# A minibinder against an HTH hxlR-type domain-containing protein

The target was an HTH hxlR-type domain-containing protein.

Target sequence: MPKLPSNLAASECVRGDAALTRAFTLLGKRWSGIVLGCLRSGPAGFRELSRAIVGVSDSVLSDRLSELTEAGLITRTVDEGPPVTVSYALTTSGLALMPALDQISHWAQEHLPA

Starting binder sequence: SDDDDEEAEMIRLHHLAVLIMSEVQAMRTAKKGGPAERRAAFEAYRASYERVMKQALPQTREEYEQRYRDFKREFRRRFGQ

The predicted pose of the binder on its target:
């Protein structure tokens, strides 16, 4: 690990590494990136996501939504009005991730073999 | 190779999911709004389509272009644009 500037505390470095590790651990799982991409267009319910993501099982989709929620990239909202509805949306952190993913994708297209 | 085919299929599924969700959101927004909101809804959808097309694999471009033409026709049929 390269030496950080002296004005950064070691705890800040460790927290940055941990957050990045959580993000890429989630981003490396099958379907996680697709779920995030779907929510870029706006909030969506489970059924809408299941229909849009051809090939994902309901149990796997549920797991990915739970994991992304625990990581703070999406939020689950329950509207208690009749009828009760559940939707998922990108958090501020999840929204902020989208341009970063675009940049990583652009870099990969240029620098990694197809 | 089978690994390259699997990767290409995952990319295709990713792009299709994004397009499908963008279509759903555009229809939802257009149903709730007037003419200005309907125009804005279609433009938001178009922006998503253009983003996908920048990253589309060559073999998938025609599929996405046809999907775009079909959605535009359906949107116009339903909302008069």
């Amino acid at each position: 690990m390269p030496k950080l500037p002296s004005n950064l505390a070691a705890s800040e470095c460790v927290r940055g590494d941990a957050a990045l590790t959580r993000a890429f651990t989630l981003l490396g799982k099958r379907w996680s990136g697709i779920v995030l991409g779907c929510l870029r267009s706006g909030p969506a319910g489970f059924r809408e996501l299941s229909r849009a993501i051809v090939g994902v099982s309901d149990s796997v989709l549920s797991d990915r939504l739970s994991e992304l929620t625990e990581a703070g990239l999406i939020t689950r909202t329950v509207d208690e009005g009749p009828p009760v509805t559940v939707s998922y949306a990108l958090t501020t952190s999840g929204l902020a991730l989208m341009p970063a993913l675009d940049q990583i994708s652009h870099w990969a297209q240029e620098h990694l073999p197809a | 190779s089978d690994d390259d085919d699997e990767e290409a299929e995952m990319i295709r599924l990713h792009h299709l999911a994004v397009l499908i969700m963008s279509e759903v959101q555009a229809m939802r927004t257009a149903k709730k709004g007037g003419p200005a909101e309907r125009r804005a809804a279609f433009e938001a959808y178009r922006a998503s389509y253009e983003r996908v097309m920048k990253q589309a694999l060559p073999q998938t471009r025609e599929e996405y272009e046809q999907r775009y033409r079909d959605f535009k026709r359906e949107f116009r049929r339903r909302f008069g644009q």

All structures and binding outcomes described here were computational predictions rather than measurements.

## The binding face of helix 1 and its surroundings

The first mutant carried p.Gln25Tyr in helix 1 of the binder. Gln25 had rested against target Ser41 and Gly42 and hydrogen-bonded to the backbone of Gly42 and Pro43. The substitution was predicted to boost binding over the starting design, and the mutant became the current lead. Tyr25 gave up those hydrogen bonds but lay across target Ser41, Gly42 and Pro43, suggesting that a broad ring covering this loop could repay the loss.

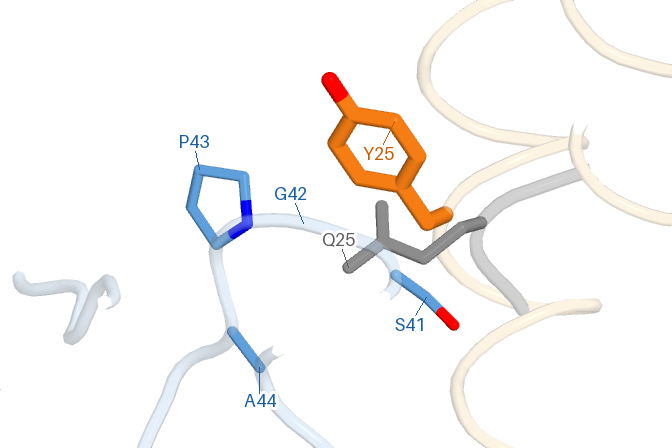
Binder p.Gln25Tyr beside target Ser41, Gly42, Pro43 and Ala44, with the old side chain gray, the new one orange and target residues blue. Throughout, dashed lines are the polar contacts of just the one model drawn; some don't hold up in repeat predictions, and the text doesn't count them.

The substitution p.Ile20Lys replaced a helix 1 residue that touched target Ala52. It was expected to enhance affinity and was carried forward. Lys20 still met Ala52, and the backbone of binder Lys54 gained a hydrogen bond to target Gln109. Lysine may have preserved the contact through its hydrocarbon stem while offering a charged tip to water.

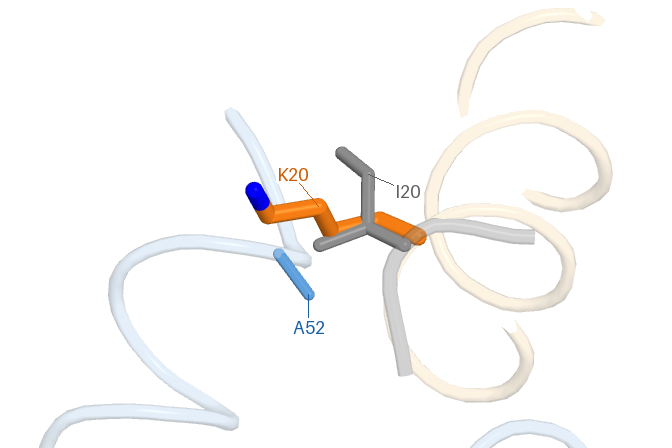
Binder p.Ile20Lys beside target Ala52.

In p.Lys20Ala + p.Ser48Gln, the binder lysine on target Ala52 was shortened, and a helix 2 serine that grazed target Ser41 was lengthened. This mutant was predicted to bind far more weakly than the current lead and was dropped. Yet Ala20 still touched Ala52, Gln48 hydrogen-bonded to Ser41, and binder Tyr25 gained hydrogen bonds to the target backbone at Gly42 and Pro43. The contacts did not explain the loss, and neither substitution could be blamed alone.

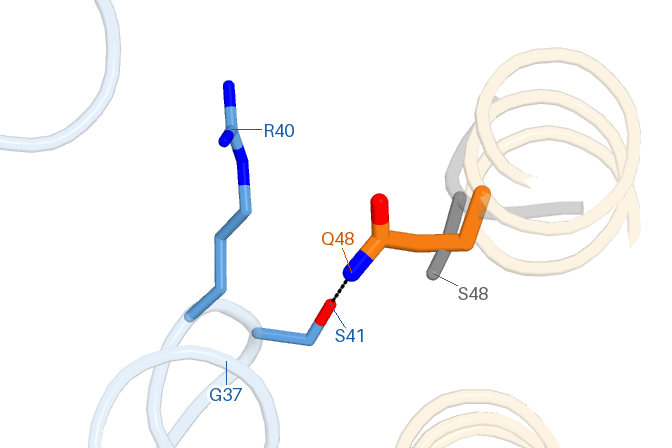
Binder p.Ser48Gln with target Gly37, Arg40 and Ser41.

Nearer the start of helix 1, p.Leu13Ile altered a side chain that leaned on target Val54. Tighter binding was predicted, and Ile13 joined Lys20 and Tyr25 in the current lead. The isoleucine only brushed target Trp31 and Val54, so its contacts offered no clear reason for the gain.

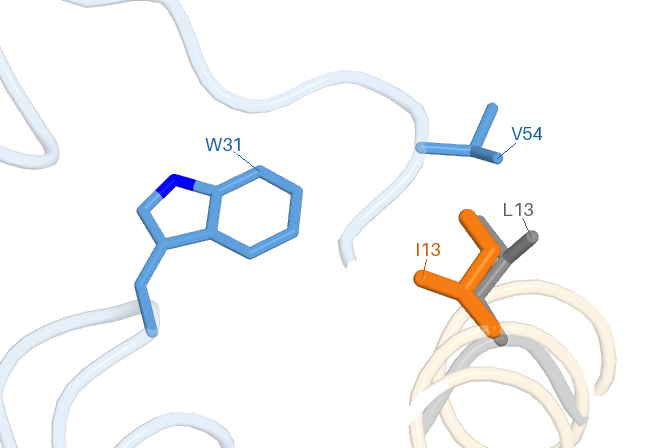
Binder p.Leu13Ile near target Trp31 and Val54.

## The ends and middle of the helix 1 contact strip

Binder Met10, which lay against target Arg30 and Trp31, was replaced in p.Met10Gln. Predicted affinity was essentially unchanged, and the current lead kept methionine. Gln10 formed a hydrogen bond to Arg30, a polar contact that may have roughly offset the lost packing.

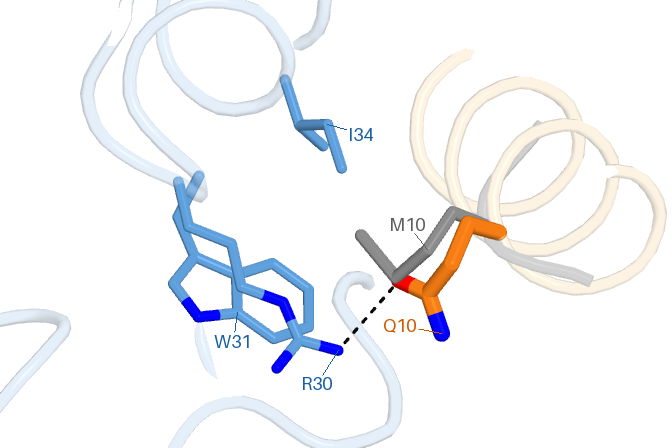
Binder p.Met10Gln with target Arg30, Trp31 and Ile34.

The mutant p.Met10Gln + p.Arg28Phe repeated that substitution and also replaced binder Arg28, which had formed a salt bridge with target Glu48 and a hydrogen bond to the backbone of target Pro43. The pair was expected to reduce affinity sharply and was set aside. The binder could no longer be placed reliably on the target. Since p.Met10Gln alone had been neutral, the likelier cause was Phe28, whose ring could supply neither of arginine's polar interactions.

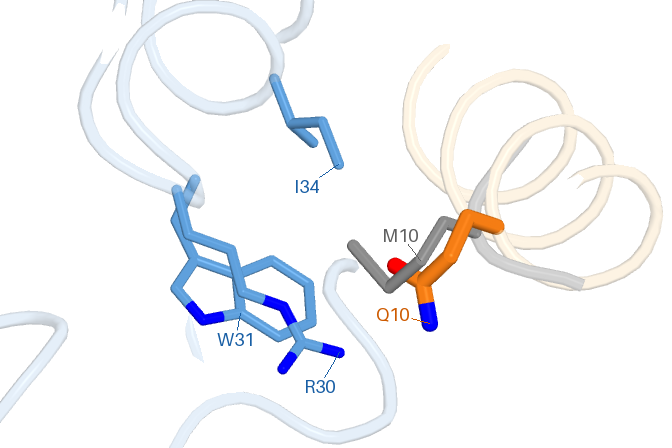
The binder's p.Met10Gln substitution in the double mutant, with target Arg30, Trp31 and Ile34.

Midway along helix 1, p.Val18Glu put an acid where valine had sat on target Gly37. Binding was predicted to stay about the same, and the substitution was not adopted. Glu18 still covered Gly37, although binder Ser22 lost its hydrogen bond to target Ser41. Because glycine has no side chain, it probably left room for the longer residue.

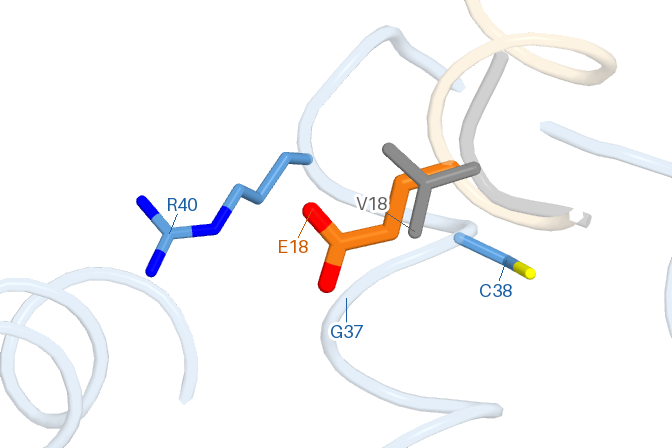
Binder p.Val18Glu with target Gly37, Cys38 and Arg40.

The combination p.Val18Ile + p.Met21Gly changed the same valine together with binder Met21, which had nestled among target Cys38, Glu48 and Ala52. It was predicted to diminish binding greatly and was discarded. No dependable bound arrangement emerged. Glycine would remove the methionine's packing and could loosen the helix, but a contribution from Ile18 could not be excluded.

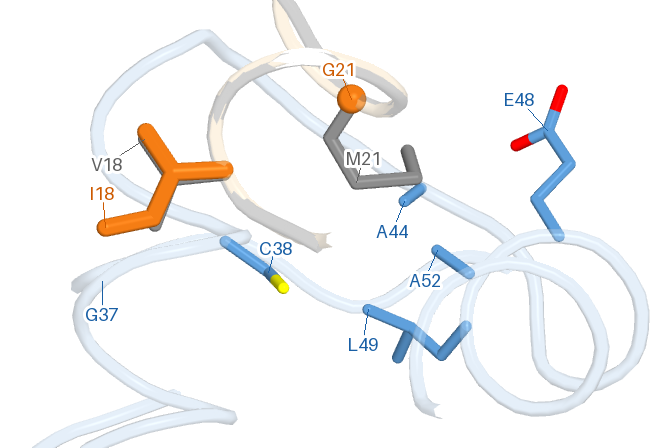
Binder p.Val18Ile + p.Met21Gly laid onto the earlier design's pose, with target Gly37, Cys38, Ala44, Glu48, Leu49 and Ala52.

With p.Met10Glu, a negative charge replaced the binder methionine next to target Arg30 and Trp31. No appreciable change in affinity was expected, so Met10 stayed. Glu10 made a salt bridge with Arg30. As with glutamine, the polar contact seemed worth about as much as the packing it displaced, perhaps because water competes for exposed charges.

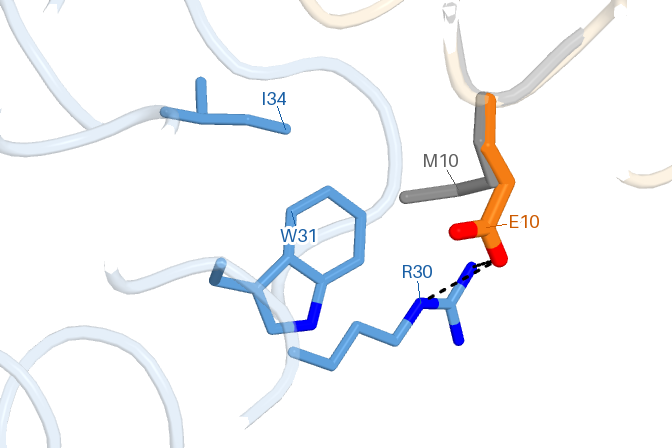
Binder p.Met10Glu with target Arg30, Trp31 and Ile34.

## Charged side chains on helices 1 and 2

On helix 2, p.Lys54Arg exchanged one basic residue for another where the binder backbone had hydrogen-bonded to target Gln109. The mutant was predicted to bind about as tightly as the current lead and was not retained. Arg54 made only glancing contact with Gln109, which suggested that the hydrogen bond had contributed little.

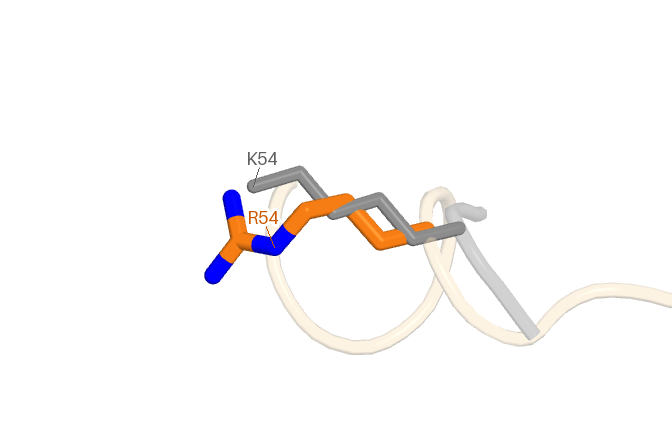
Binder p.Lys54Arg, with no target residue close enough to be drawn.

The substitution p.Arg28Pro replaced the helix 1 arginine that linked target Glu48 and the backbone of Pro43. Much weaker binding was predicted, and the current lead kept Arg28. The mutant's position on the target was uncertain. Like phenylalanine, proline lacked the charge and hydrogen-bond donors for those links, and it may also have distorted the helix.

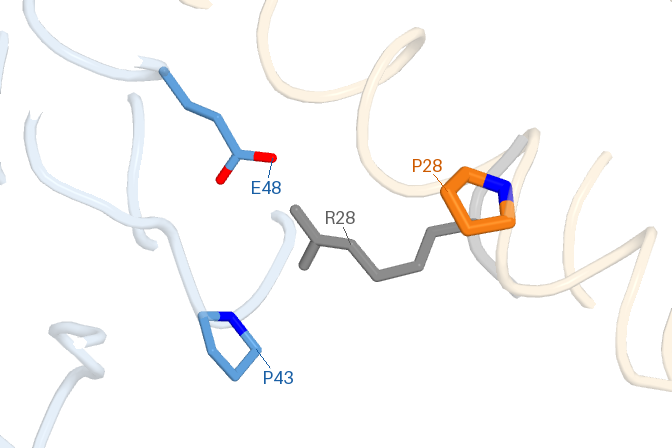
Binder p.Arg28Pro laid onto the earlier design's pose, with target Pro43 and Glu48.

In p.Arg51Leu + p.Lys54Met, two basic residues of helix 2 became hydrophobic. Arg51 had lain against target Arg40 despite their like charges, while Lys54 had made its backbone hydrogen bond to target Gln109. The pair was expected to reduce affinity and was not kept. Leu51 found no lasting contact, and Met54 scarcely reached Gln109. Given the neutral result of p.Lys54Arg, lost packing at position 51 may have outweighed any relief of repulsion, although neither substitution was tested alone.

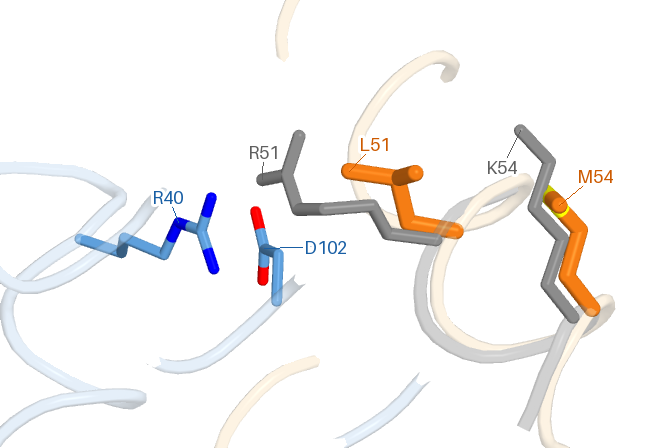
Binder p.Arg51Leu + p.Lys54Met with target Arg40 and Asp102.

## Around the target's Ser41 loop and Glu48

The mutant p.Met21Lys introduced a charge where the binder methionine had contacted target Cys38, Glu48 and Ala52. It was predicted to diminish binding severely and was rejected. The complex was too uncertain for new contacts to be assigned. Although Glu48 offered a possible partner, the site apparently preferred a nonpolar side chain, probably because burying lysine's charge means stripping away its water.

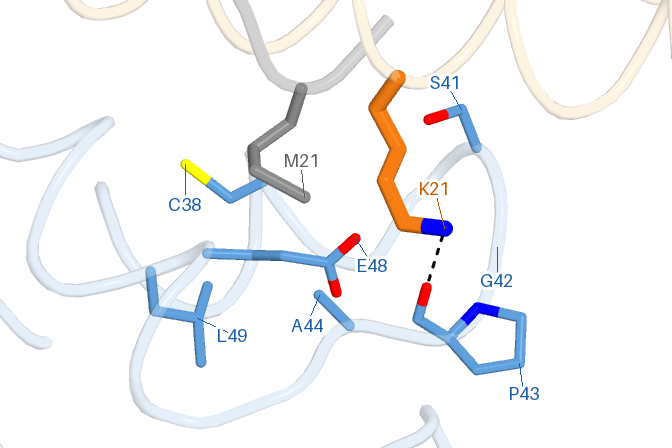
Binder p.Met21Lys with target Cys38, Ser41 to Ala44, Glu48 and Leu49.

In p.Tyr25Asn + p.Thr60Ser, the binder tyrosine covering target Ser41, Gly42 and Pro43 was replaced along with a helix 3 threonine that had no persistent target contact. The mutant was predicted to bind more tightly, and both substitutions entered the current lead. Asn25 hydrogen-bonded to Ser41 and rested on Ser41 and Gly42, while Ser60 likewise had no steady partner. Binder Met21 gained contact with target Ala44, and binder Ser22 lost its hydrogen bond to Ser41. A closer fit of the small amide against the loop was a plausible explanation, but its effect was not separated from that of Ser60.

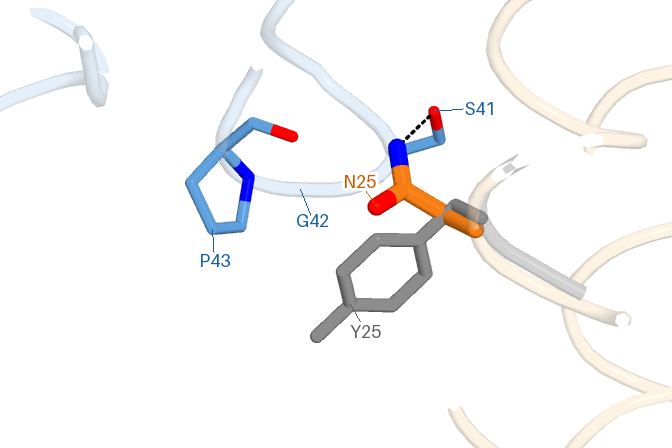
Binder p.Tyr25Asn with target Ser41, Gly42 and Pro43.

Next, p.Asn25Leu exchanged that amide, with its contacts to target Ser41 and Gly42, for a nonpolar group of similar size. This was expected to reduce affinity, so Asn25 remained. Leu25 touched only Ser41 and could not hydrogen-bond through its side chain, although binder Ser22 regained its own bond to Ser41. Leucine seemed to offer neither asparagine's polar fit nor tyrosine's broad coverage.

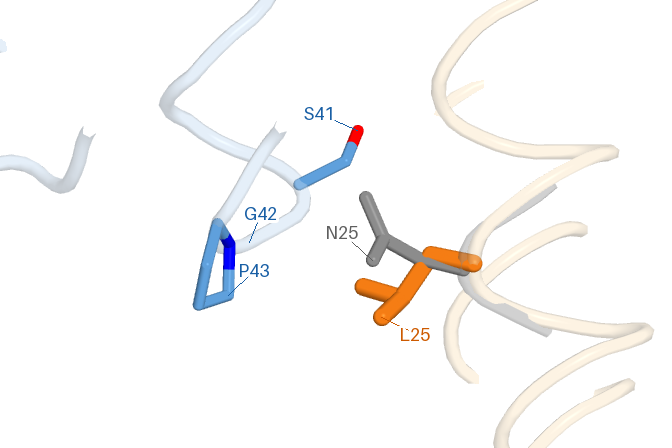
Binder p.Asn25Leu with target Ser41, Gly42 and Pro43.

One helical turn away, p.Ser22Ile enlarged a binder residue that only skimmed target Ser41 in the current lead. Weaker binding was predicted, and serine was kept. Ile22 pressed against Ser41 and binder Gln55 gained a hydrogen bond to target Gln109, but binder Asn25 lost its packing against Ser41. The branched side chain may have crowded its neighbor's approach to the loop.

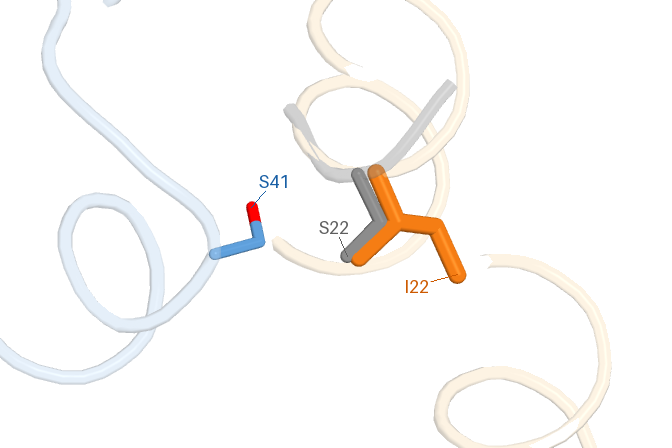
Binder p.Ser22Ile beside target Ser41.

The substitution p.Val24Ile lengthened a helix 1 side chain that lay just within reach of target Glu48. It was expected to leave affinity much as it was and was not carried forward. Ile24 touched Glu48 just as lightly, so the added carbon probably found no useful surface.

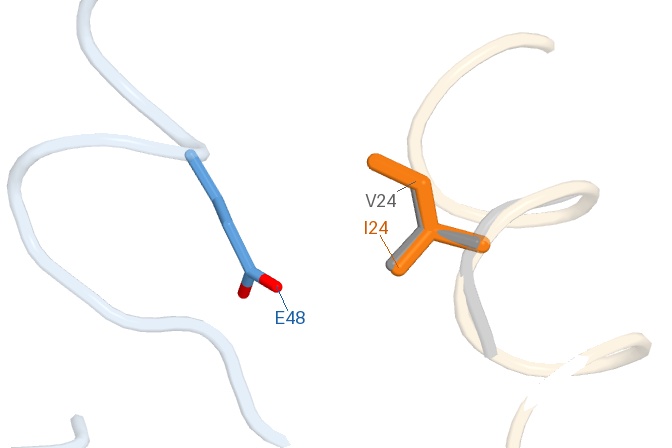
Binder p.Val24Ile beside target Glu48.

In p.Asn25Pro, proline replaced the binder asparagine that hydrogen-bonded to target Ser41 and lay against Gly42. The substitution was predicted to diminish binding markedly, and the current lead stood. Pro25 hardly met Ser41, and binder Arg28 lost its hydrogen bond to the backbone of target Pro43. Proline lacks the backbone hydrogen that stitches a helix together, so a local distortion may have spread to the next turn.

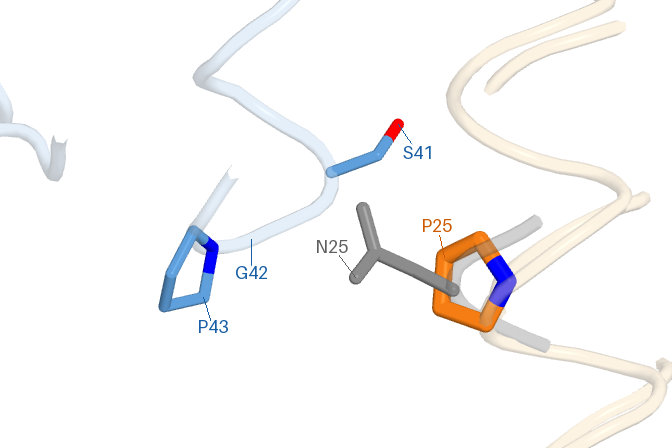
Binder p.Asn25Pro with target Ser41, Gly42 and Pro43.

## The interface as a whole

The best design overall carried p.Leu13Ile + p.Ile20Lys + p.Gln25Asn + p.Thr60Ser. It was predicted to bind far more tightly than the starting design, and its interface was modelled with confidence.

Final binder sequence: SDDDDEEAEMIRIHHLAVLKMSEVNAMRTAKKGGPAERRAAFEAYRASYERVMKQALPQSREEYEQRYRDFKREFRRRFGQ

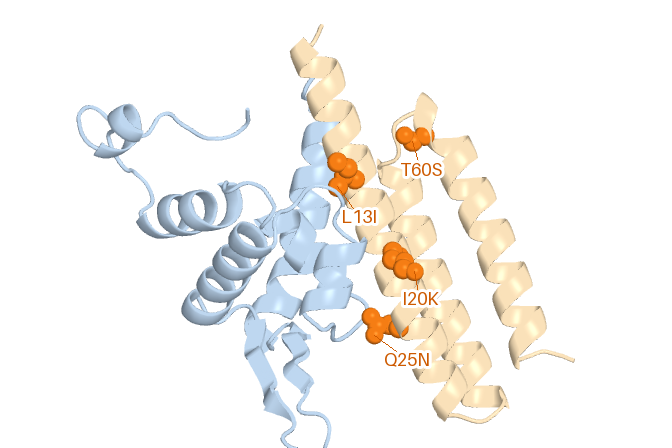
The whole final complex, with the target pale blue, the binder pale orange and side chains that differ from the start as orange spheres.

The predictions favored a binder whose helix 1 presented Met21, Asn25 and Arg28 to the target's Ser41 to Ala44 loop and nearby Glu48. Position 21 appeared to need a long nonpolar side chain, and position 28 a positive one able to reach both Glu48 and the Pro43 backbone. At position 25, a short amide, introduced alongside Ser60, did best, while tyrosine also surpassed glutamine.

Around this core, the predictions favored binder Ile13, Lys20 and a small Ser22. Binder positions 10, 18, 24 and 54 accepted the single substitutions tried without benefit. Binder His14 on target Ile34, Ala17 on target Ala52 and Ile53, and Gln55 bonded to target Ser105 also formed part of the interface, but were never varied.

The models disfavored proline at binder positions 25 and 28, lysine at 21, isoleucine at 22 and leucine at 25. They also disfavored the combinations containing Gly21 or Phe28, the pairing of Ala20 with Gln48, and hydrophobic replacement of Arg51 and Lys54 together. An added hydrogen bond or salt bridge did not by itself ensure higher predicted affinity, and preserving the fit against the target loop seemed to matter more.